A phenylalanine on a helix of TusB, a sulfurtransferase complex subunit from Sessilibacter corallicola, lies among several side chains of the starting nanobody. Around it, the target presents acidic and nonpolar helical residues and a neighbouring set of strands. All structures and binding outcomes here are computed, and none has been measured.

Target sequence: MILHIVSTSPFNSSHLVDCLNVITESDALLLIGDGVYGLTNAHLANIEDKSIKEVFAIKDDCLARALDTTPTPRVLSIDFHQMVEIVERYPLCQSWF

Starting nanobody: QVQLQESGGGLVQAGGSLRLSCAKSGRTYSIYSMGWFRQAPGKEREFVAAIQVITGATNYADSVKGRFTILRDKGMNTAYLQMNSLEPEDTAVYYCAALMVNYDTRPWELFWGQGTQVTVSS

Numbering is sequential along each chain and follows no antibody scheme. The phenylalanine is target Phe80, which meets binder Ser33, Phe37 and Ala50. Each step mutates the best design so far and is compared with it.

## Step 1: Leu110

With Leu110 changed to His, the binder is predicted to bind much less readily. This CDR3 leucine rests against target Val84 and Val87, and the variant cannot be placed reliably on the target. A polar imidazole probably suits these valines poorly, and Leu110 stays.

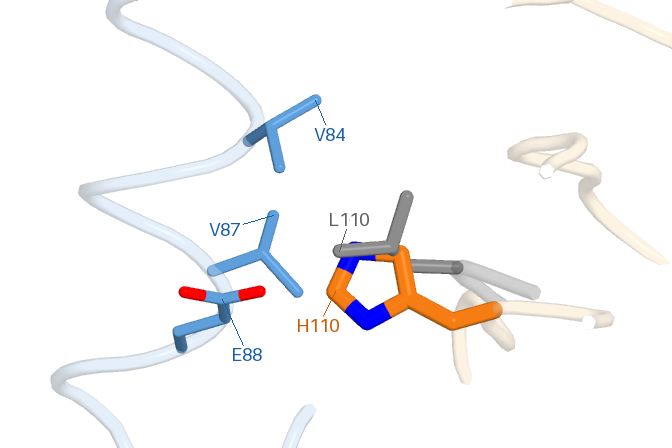
Leu110 to His beside target Val84, Val87 and Glu88, with the old side chain gray, the new one orange and the target residues blue. In every panel, a dashed line is a polar contact in that particular model; some don't hold up in repeat predictions, and the text doesn't count them.

## Step 2: Trp108

The Trp108 to Lys variant is predicted to underperform the best design so far. The CDR3 tryptophan covers target Ile5 and Ile32, whereas lysine yields no dependable binding arrangement. The likely problem is a charge replacing a ring on a nonpolar strand surface. The mutation is dropped.

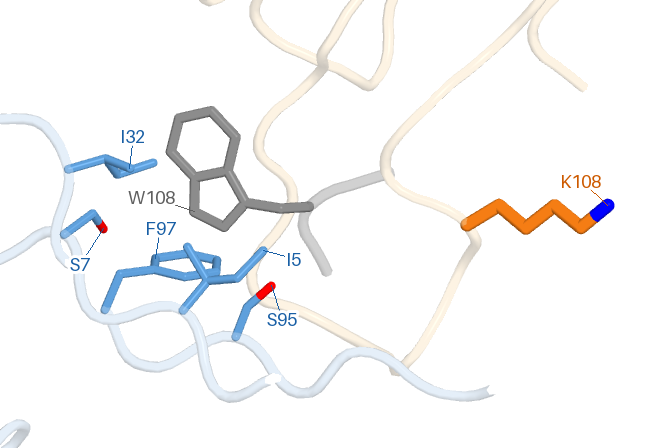
Trp108 to Lys, overlaid on the earlier pose, near target Ile5, Ser7 and Ile32.

## Step 3: Val101 and Arg106

Under Val101 to Phe and Arg106 to Lys, computed affinity goes up. Both original CDR3 residues lie against target Phe97, yet neither replacement keeps a consistent target contact, so the contacts do not explain the gain. The two mutations are carried forward together.

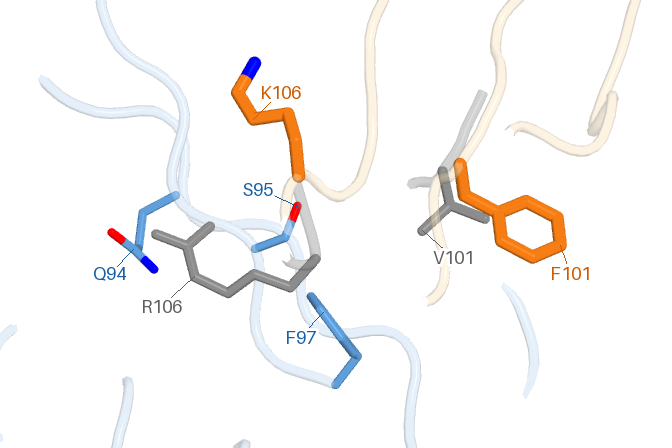
Val101 to Phe and Arg106 to Lys near target Gln94, Ser95 and Phe97.

## Step 4: Pro107

Predicted affinity for the Pro107 to Gln variant stays about the same. The CDR3 proline sits against target Ser95 and Phe97, while glutamine only grazes Cys93, Gln94 and Ser95. Gains elsewhere may compensate: binder Phe101 and Lys106 reach target Phe97, and binder Trp112 hydrogen-bonds to target Glu88. Pro107 is retained.

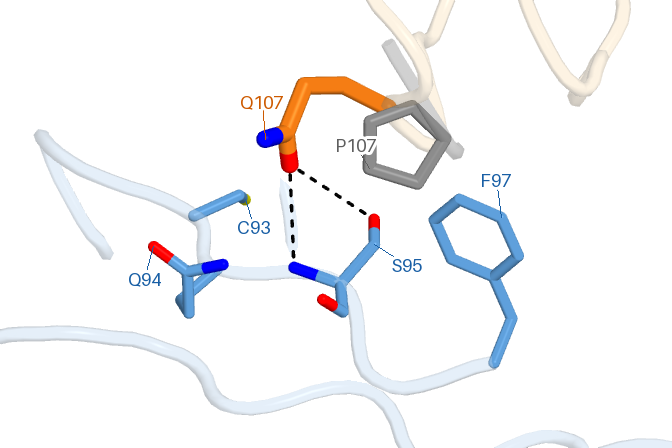
Pro107 to Gln beside target Cys93, Gln94, Ser95 and Phe97.

## Step 5: Tyr32 and Asn59

Carrying Tyr32 to Trp and Asn59 to Gly, the binder is expected to bind less readily. In CDR1, Tyr32 contacts target Ile32 and hydrogen-bonds to Asp61; tryptophan instead meets Ile58 and Met83 as the binder shifts. In CDR2, glycine gives up a hydrogen bond to target Asp79, and Gln52 loses its bond to target Asp61. Either mutation could be responsible, and neither is kept.

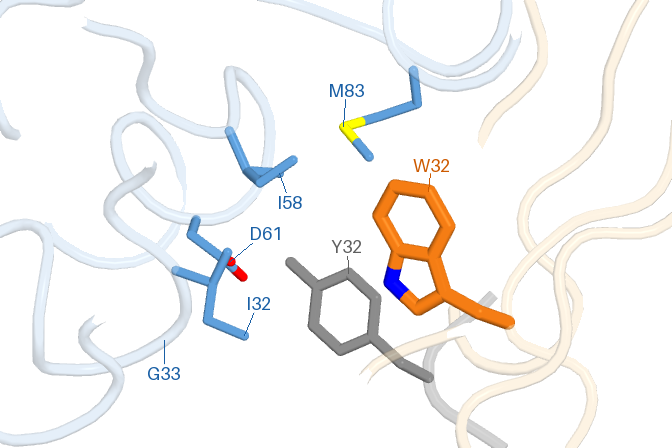
Tyr32 to Trp among target Ile32, Ile58, Asp61 and Met83.

## Step 6: Tyr32 and Ala57

With Tyr32 to Thr and Ala57 to Lys, the modelled binder falls far below the best design so far. Lys57 in CDR2 adds a salt bridge to target Asp60, which alanine only rested against. However, the short threonine has no lasting target contact, and binder Gln52 again loses target Asp61. The salt bridge apparently cannot offset these losses, and both mutations are discarded.

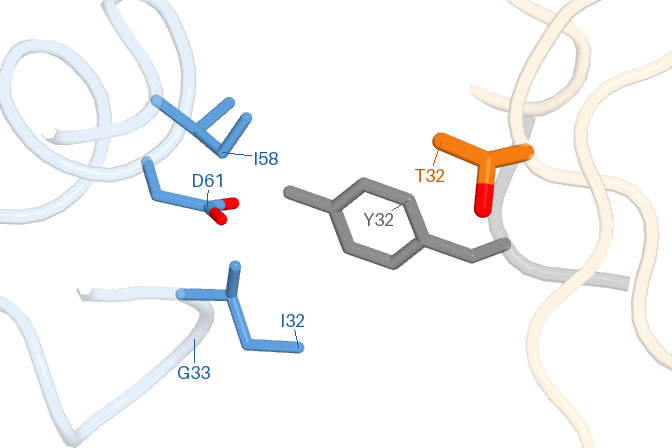
Tyr32 to Thr near target Ile32, Ile58 and Asp61.

## Step 7: Tyr32 and Leu110

Under Tyr32 to Leu and Leu110 to Asp, predicted affinity drops sharply. No reliable complex emerges. Leucine lacks the hydroxyl that tyrosine can offer target Asp61, and aspartate would bring a charge against target Val84 and Val87. Both may contribute, and the pair is rejected.

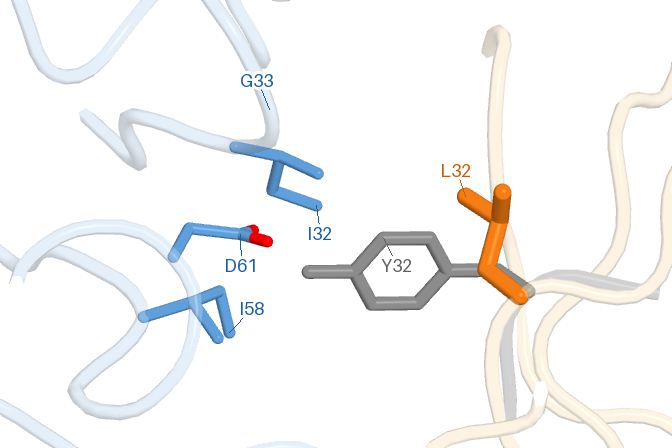
Tyr32 to Leu, superimposed on the earlier pose, near target Ile32 and Asp61.

## Step 8: Gly35

Predicted affinity for the Gly35 to Tyr variant goes down. The CDR1 glycine scarcely reaches target Phe80, whereas tyrosine hydrogen-bonds to its backbone and presses on Phe80, His81 and Val84. The binder shifts, and its framework Phe37 loses target Phe80 and His81. The new ring seems to displace existing packing, so glycine remains.

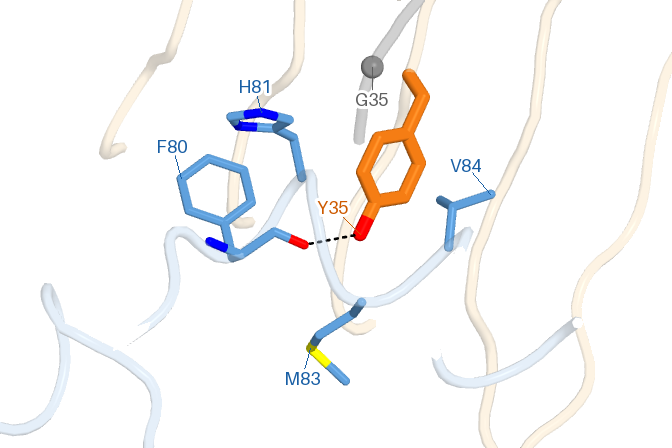
Gly35 to Tyr beside target Phe80, His81, Met83 and Val84.

## Step 9: Tyr32 and Gly35

Given Tyr32 to Glu and Gly35 to Arg, the binder is predicted to bind far less readily. Its position on the target becomes uncertain. Glutamate could repel target Asp61, the tyrosine's partner, while arginine could crowd target Phe80 where glycine leaves room. Neither mutation is adopted.

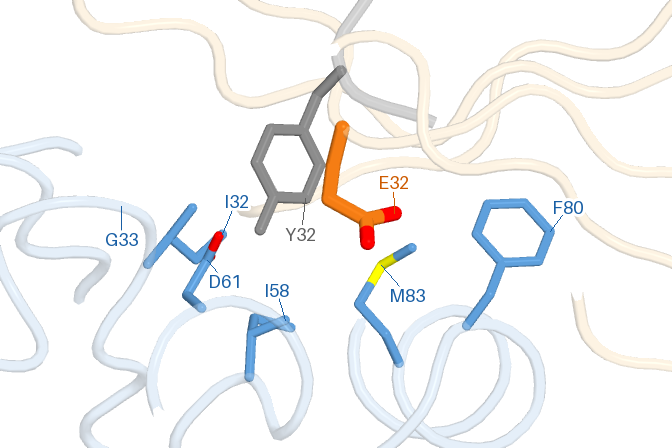
Tyr32 to Glu, overlaid on the earlier pose, near target Ile32, Asp61 and Phe80.

## Step 10: Trp108

The Trp108 to Tyr variant is predicted to outperform the best design so far. Tyrosine preserves the packing against target Ile5, Ser7 and Ile32 and adds a backbone hydrogen bond to Ser95. Binder Trp112 bonds to target Glu88, although binder Pro107 loosens from target Ser95 and Phe97. The smaller ring may let the loop's backbone approach the strand while still covering the isoleucines. Tyr108 is carried forward.

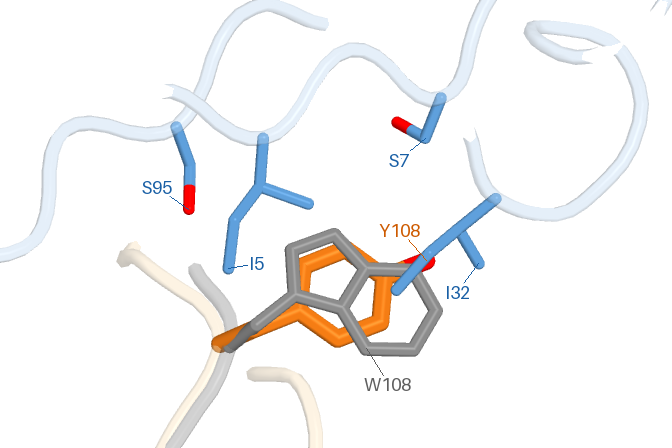
Trp108 to Tyr beside target Ile5, Ser7, Ile32 and Ser95.

## Step 11: Gly35 and Tyr108

Under Gly35 to Val and Tyr108 to Asp, computed affinity falls steeply. The variant has no trustworthy placement. Aspartate would put a charge where the ring covers target Ile5 and Ile32, and valine would add bulk near target Phe80. Their effects cannot be separated, and both are dropped.

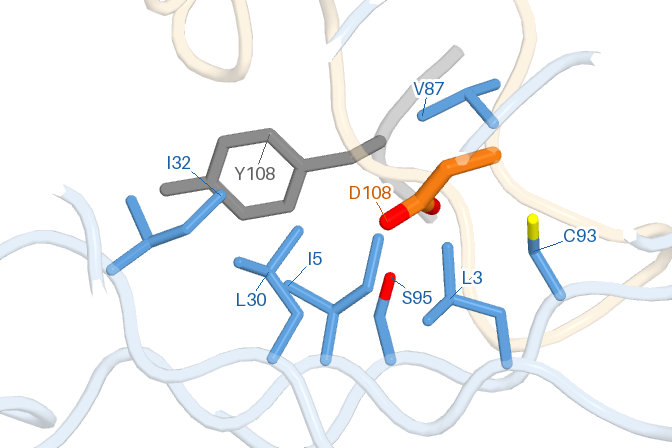
Tyr108 to Asp, superimposed on the earlier pose, near target Ile5, Ile32 and Ser95.

## Step 12: Tyr32 and Ala50

Predicted affinity for the variant with Tyr32 to Arg and Ala50 to Asp goes far down. Arginine forms a salt bridge with target Asp61 but lacks the tyrosine's contact with Ile32, and binder Gln52 loses its bond to Asp61. Asp50 in CDR2 meets target Phe80 as alanine did, probably an unfavorable setting for a carboxylate. Neither mutation is kept.

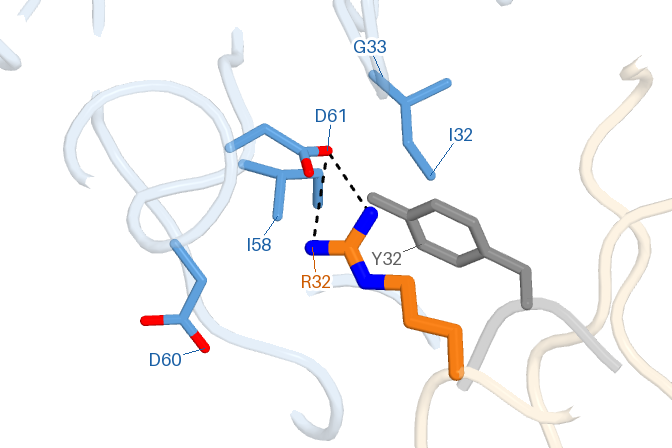
Tyr32 to Arg near target Ile32, Asp60 and Asp61.

## Step 13: Pro107

With Pro107 changed to Gln, the binder is now predicted to bind more readily. Proline only brushes target Ser95 and Phe97 here, while glutamine hydrogen-bonds to Ser95, including its backbone. Binder Asn59 also bonds to target Asp60, and binder Phe101 meets target Phe97. The same mutation is neutral in step 4, where the only difference is Trp108, suggesting that Tyr108 positions the amide for bonding. Gln107 is carried forward.

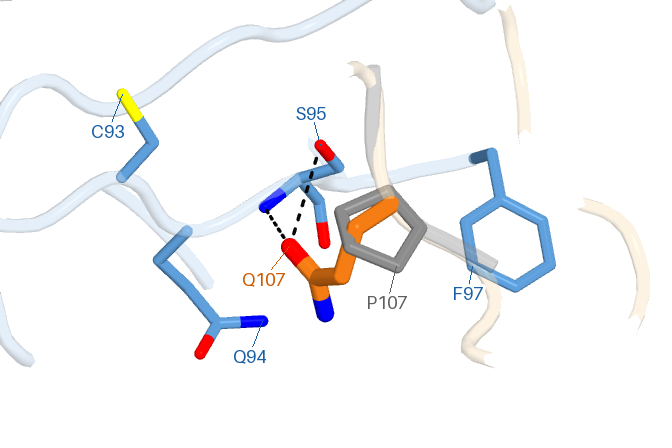
Pro107 to Gln alongside target Cys93, Gln94, Ser95 and Phe97.

## Step 14: Ala50

The Ala50 to Pro variant is computed to underperform the best design so far. Contact with target Phe80 becomes marginal, and binder Gln52, Ala57 and Asn59 lose their interactions with target Asp60 or Asp61. Proline's constrained backbone may distort CDR2, and alanine stays.

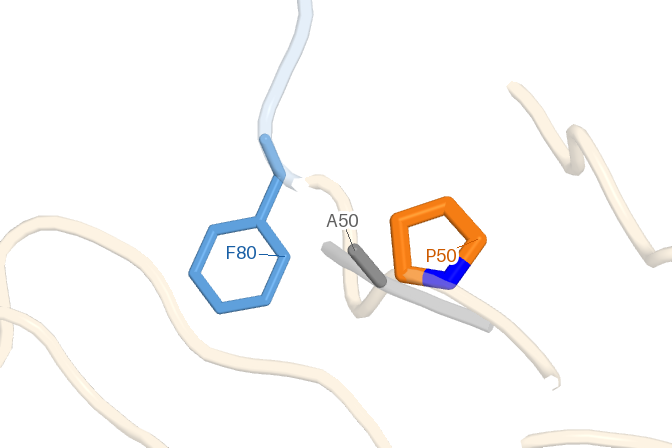
Ala50 to Pro beside target Phe80.

## Step 15: Ser33

Under Ser33 to Ala, modelled affinity holds about steady. Either small side chain at this CDR1 position lies against target Phe80, which suggests that the hydroxyl contributes little. Ser33 is retained.

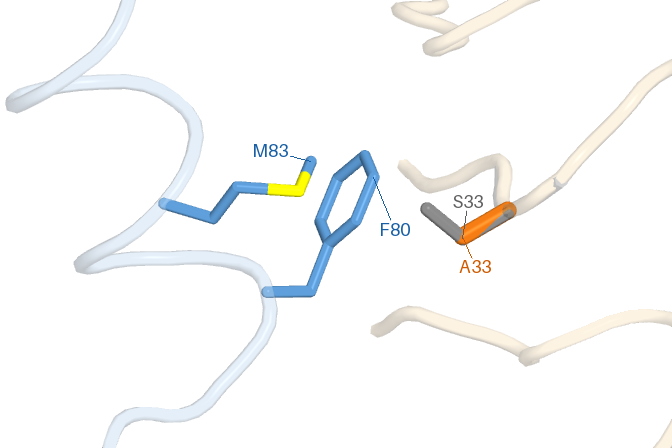
Ser33 to Ala near target Phe80 and Met83.

## Step 16: Lys106

Predicted affinity for the Lys106 to Arg variant is essentially unchanged. Arginine rests on target Phe97, whereas lysine only skims Ser95 and Phe97. This reversal hints that Phe101 matters more in step 3, although the loop has since changed. Lys106 stays.

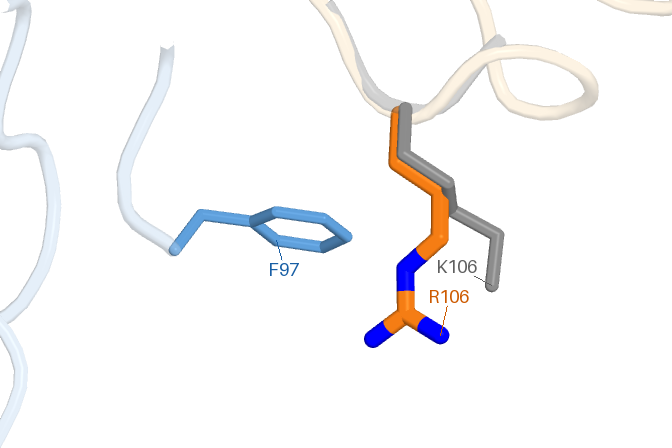
Lys106 to Arg beside target Phe97.

## Step 17: Asp104

With Asp104 changed to Arg, the binder is expected to bind more readily. Neither residue at this CDR3 position holds a stable target contact, though binder Gln107 gains packing against target Ser95. The contacts leave the cause unclear; loop shape or long-range attraction to the acidic target may contribute. Arg104 is kept.

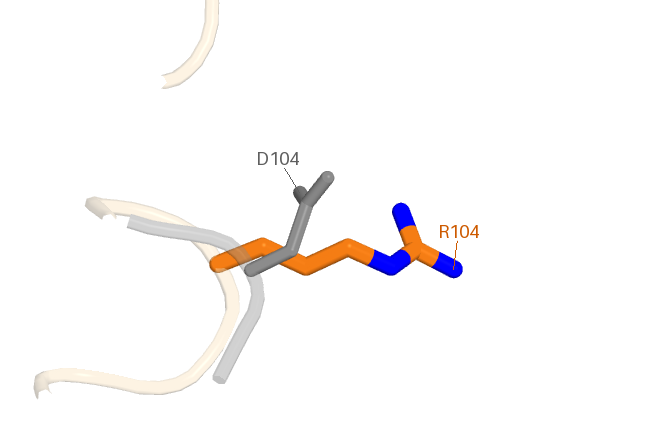
Asp104 to Arg, with no target residue near enough to be drawn.

## Final design

The best design overall combines Val101 to Phe, Asp104 to Arg, Arg106 to Lys, Pro107 to Gln and Trp108 to Tyr, all in CDR3. It is predicted to bind far better than the starting nanobody, and its interface is modelled with confidence.

Final sequence: QVQLQESGGGLVQAGGSLRLSCAKSGRTYSIYSMGWFRQAPGKEREFVAAIQVITGATNYADSVKGRFTILRDKGMNTAYLQMNSLEPEDTAVYYCAALMFNYRTKQYELFWGQGTQVTVSS

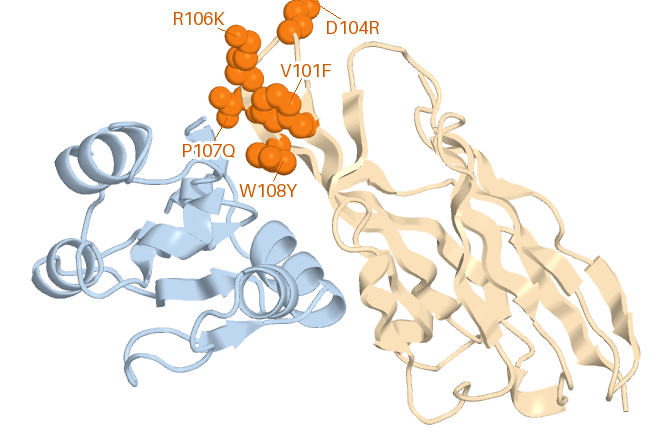
The final complex, with the target pale blue, the binder pale orange and the side chains that differ from the start as orange spheres.

## What the predictions favor

Against the target's helical face, the predictions favor small binder residues around target Phe80: Ser or Ala at 33, Gly at 35 and Ala at 50, alongside the Phe37 ring. Binder position 110 suits a nonpolar leucine against target Val84 and Val87. Framework Arg45 and Trp112 engage target Glu88, though neither is varied here.

At target Asp60 and Asp61, the favored arrangement keeps hydrogen bonds from binder Tyr32, Gln52 and Asn59. Every variant lacking Tyr32 fares worse, but each carries a second mutation, so its importance remains an inference.

On the strands, the predictions prefer a binder aromatic at 108 over target Ile5 and Ile32, ideally tyrosine paired with Gln107 so that both bond to target Ser95. Binder Phe101 and either Lys or Arg at 106 lie by target Phe97, and Arg is preferred to Asp at binder position 104.

The predictions argue against polar or charged replacements at binder position 110, charge at 108, a bulky residue at 35, and proline or possibly aspartate at 50. They also discourage adding a salt bridge at the expense of existing packing and hydrogen bonds.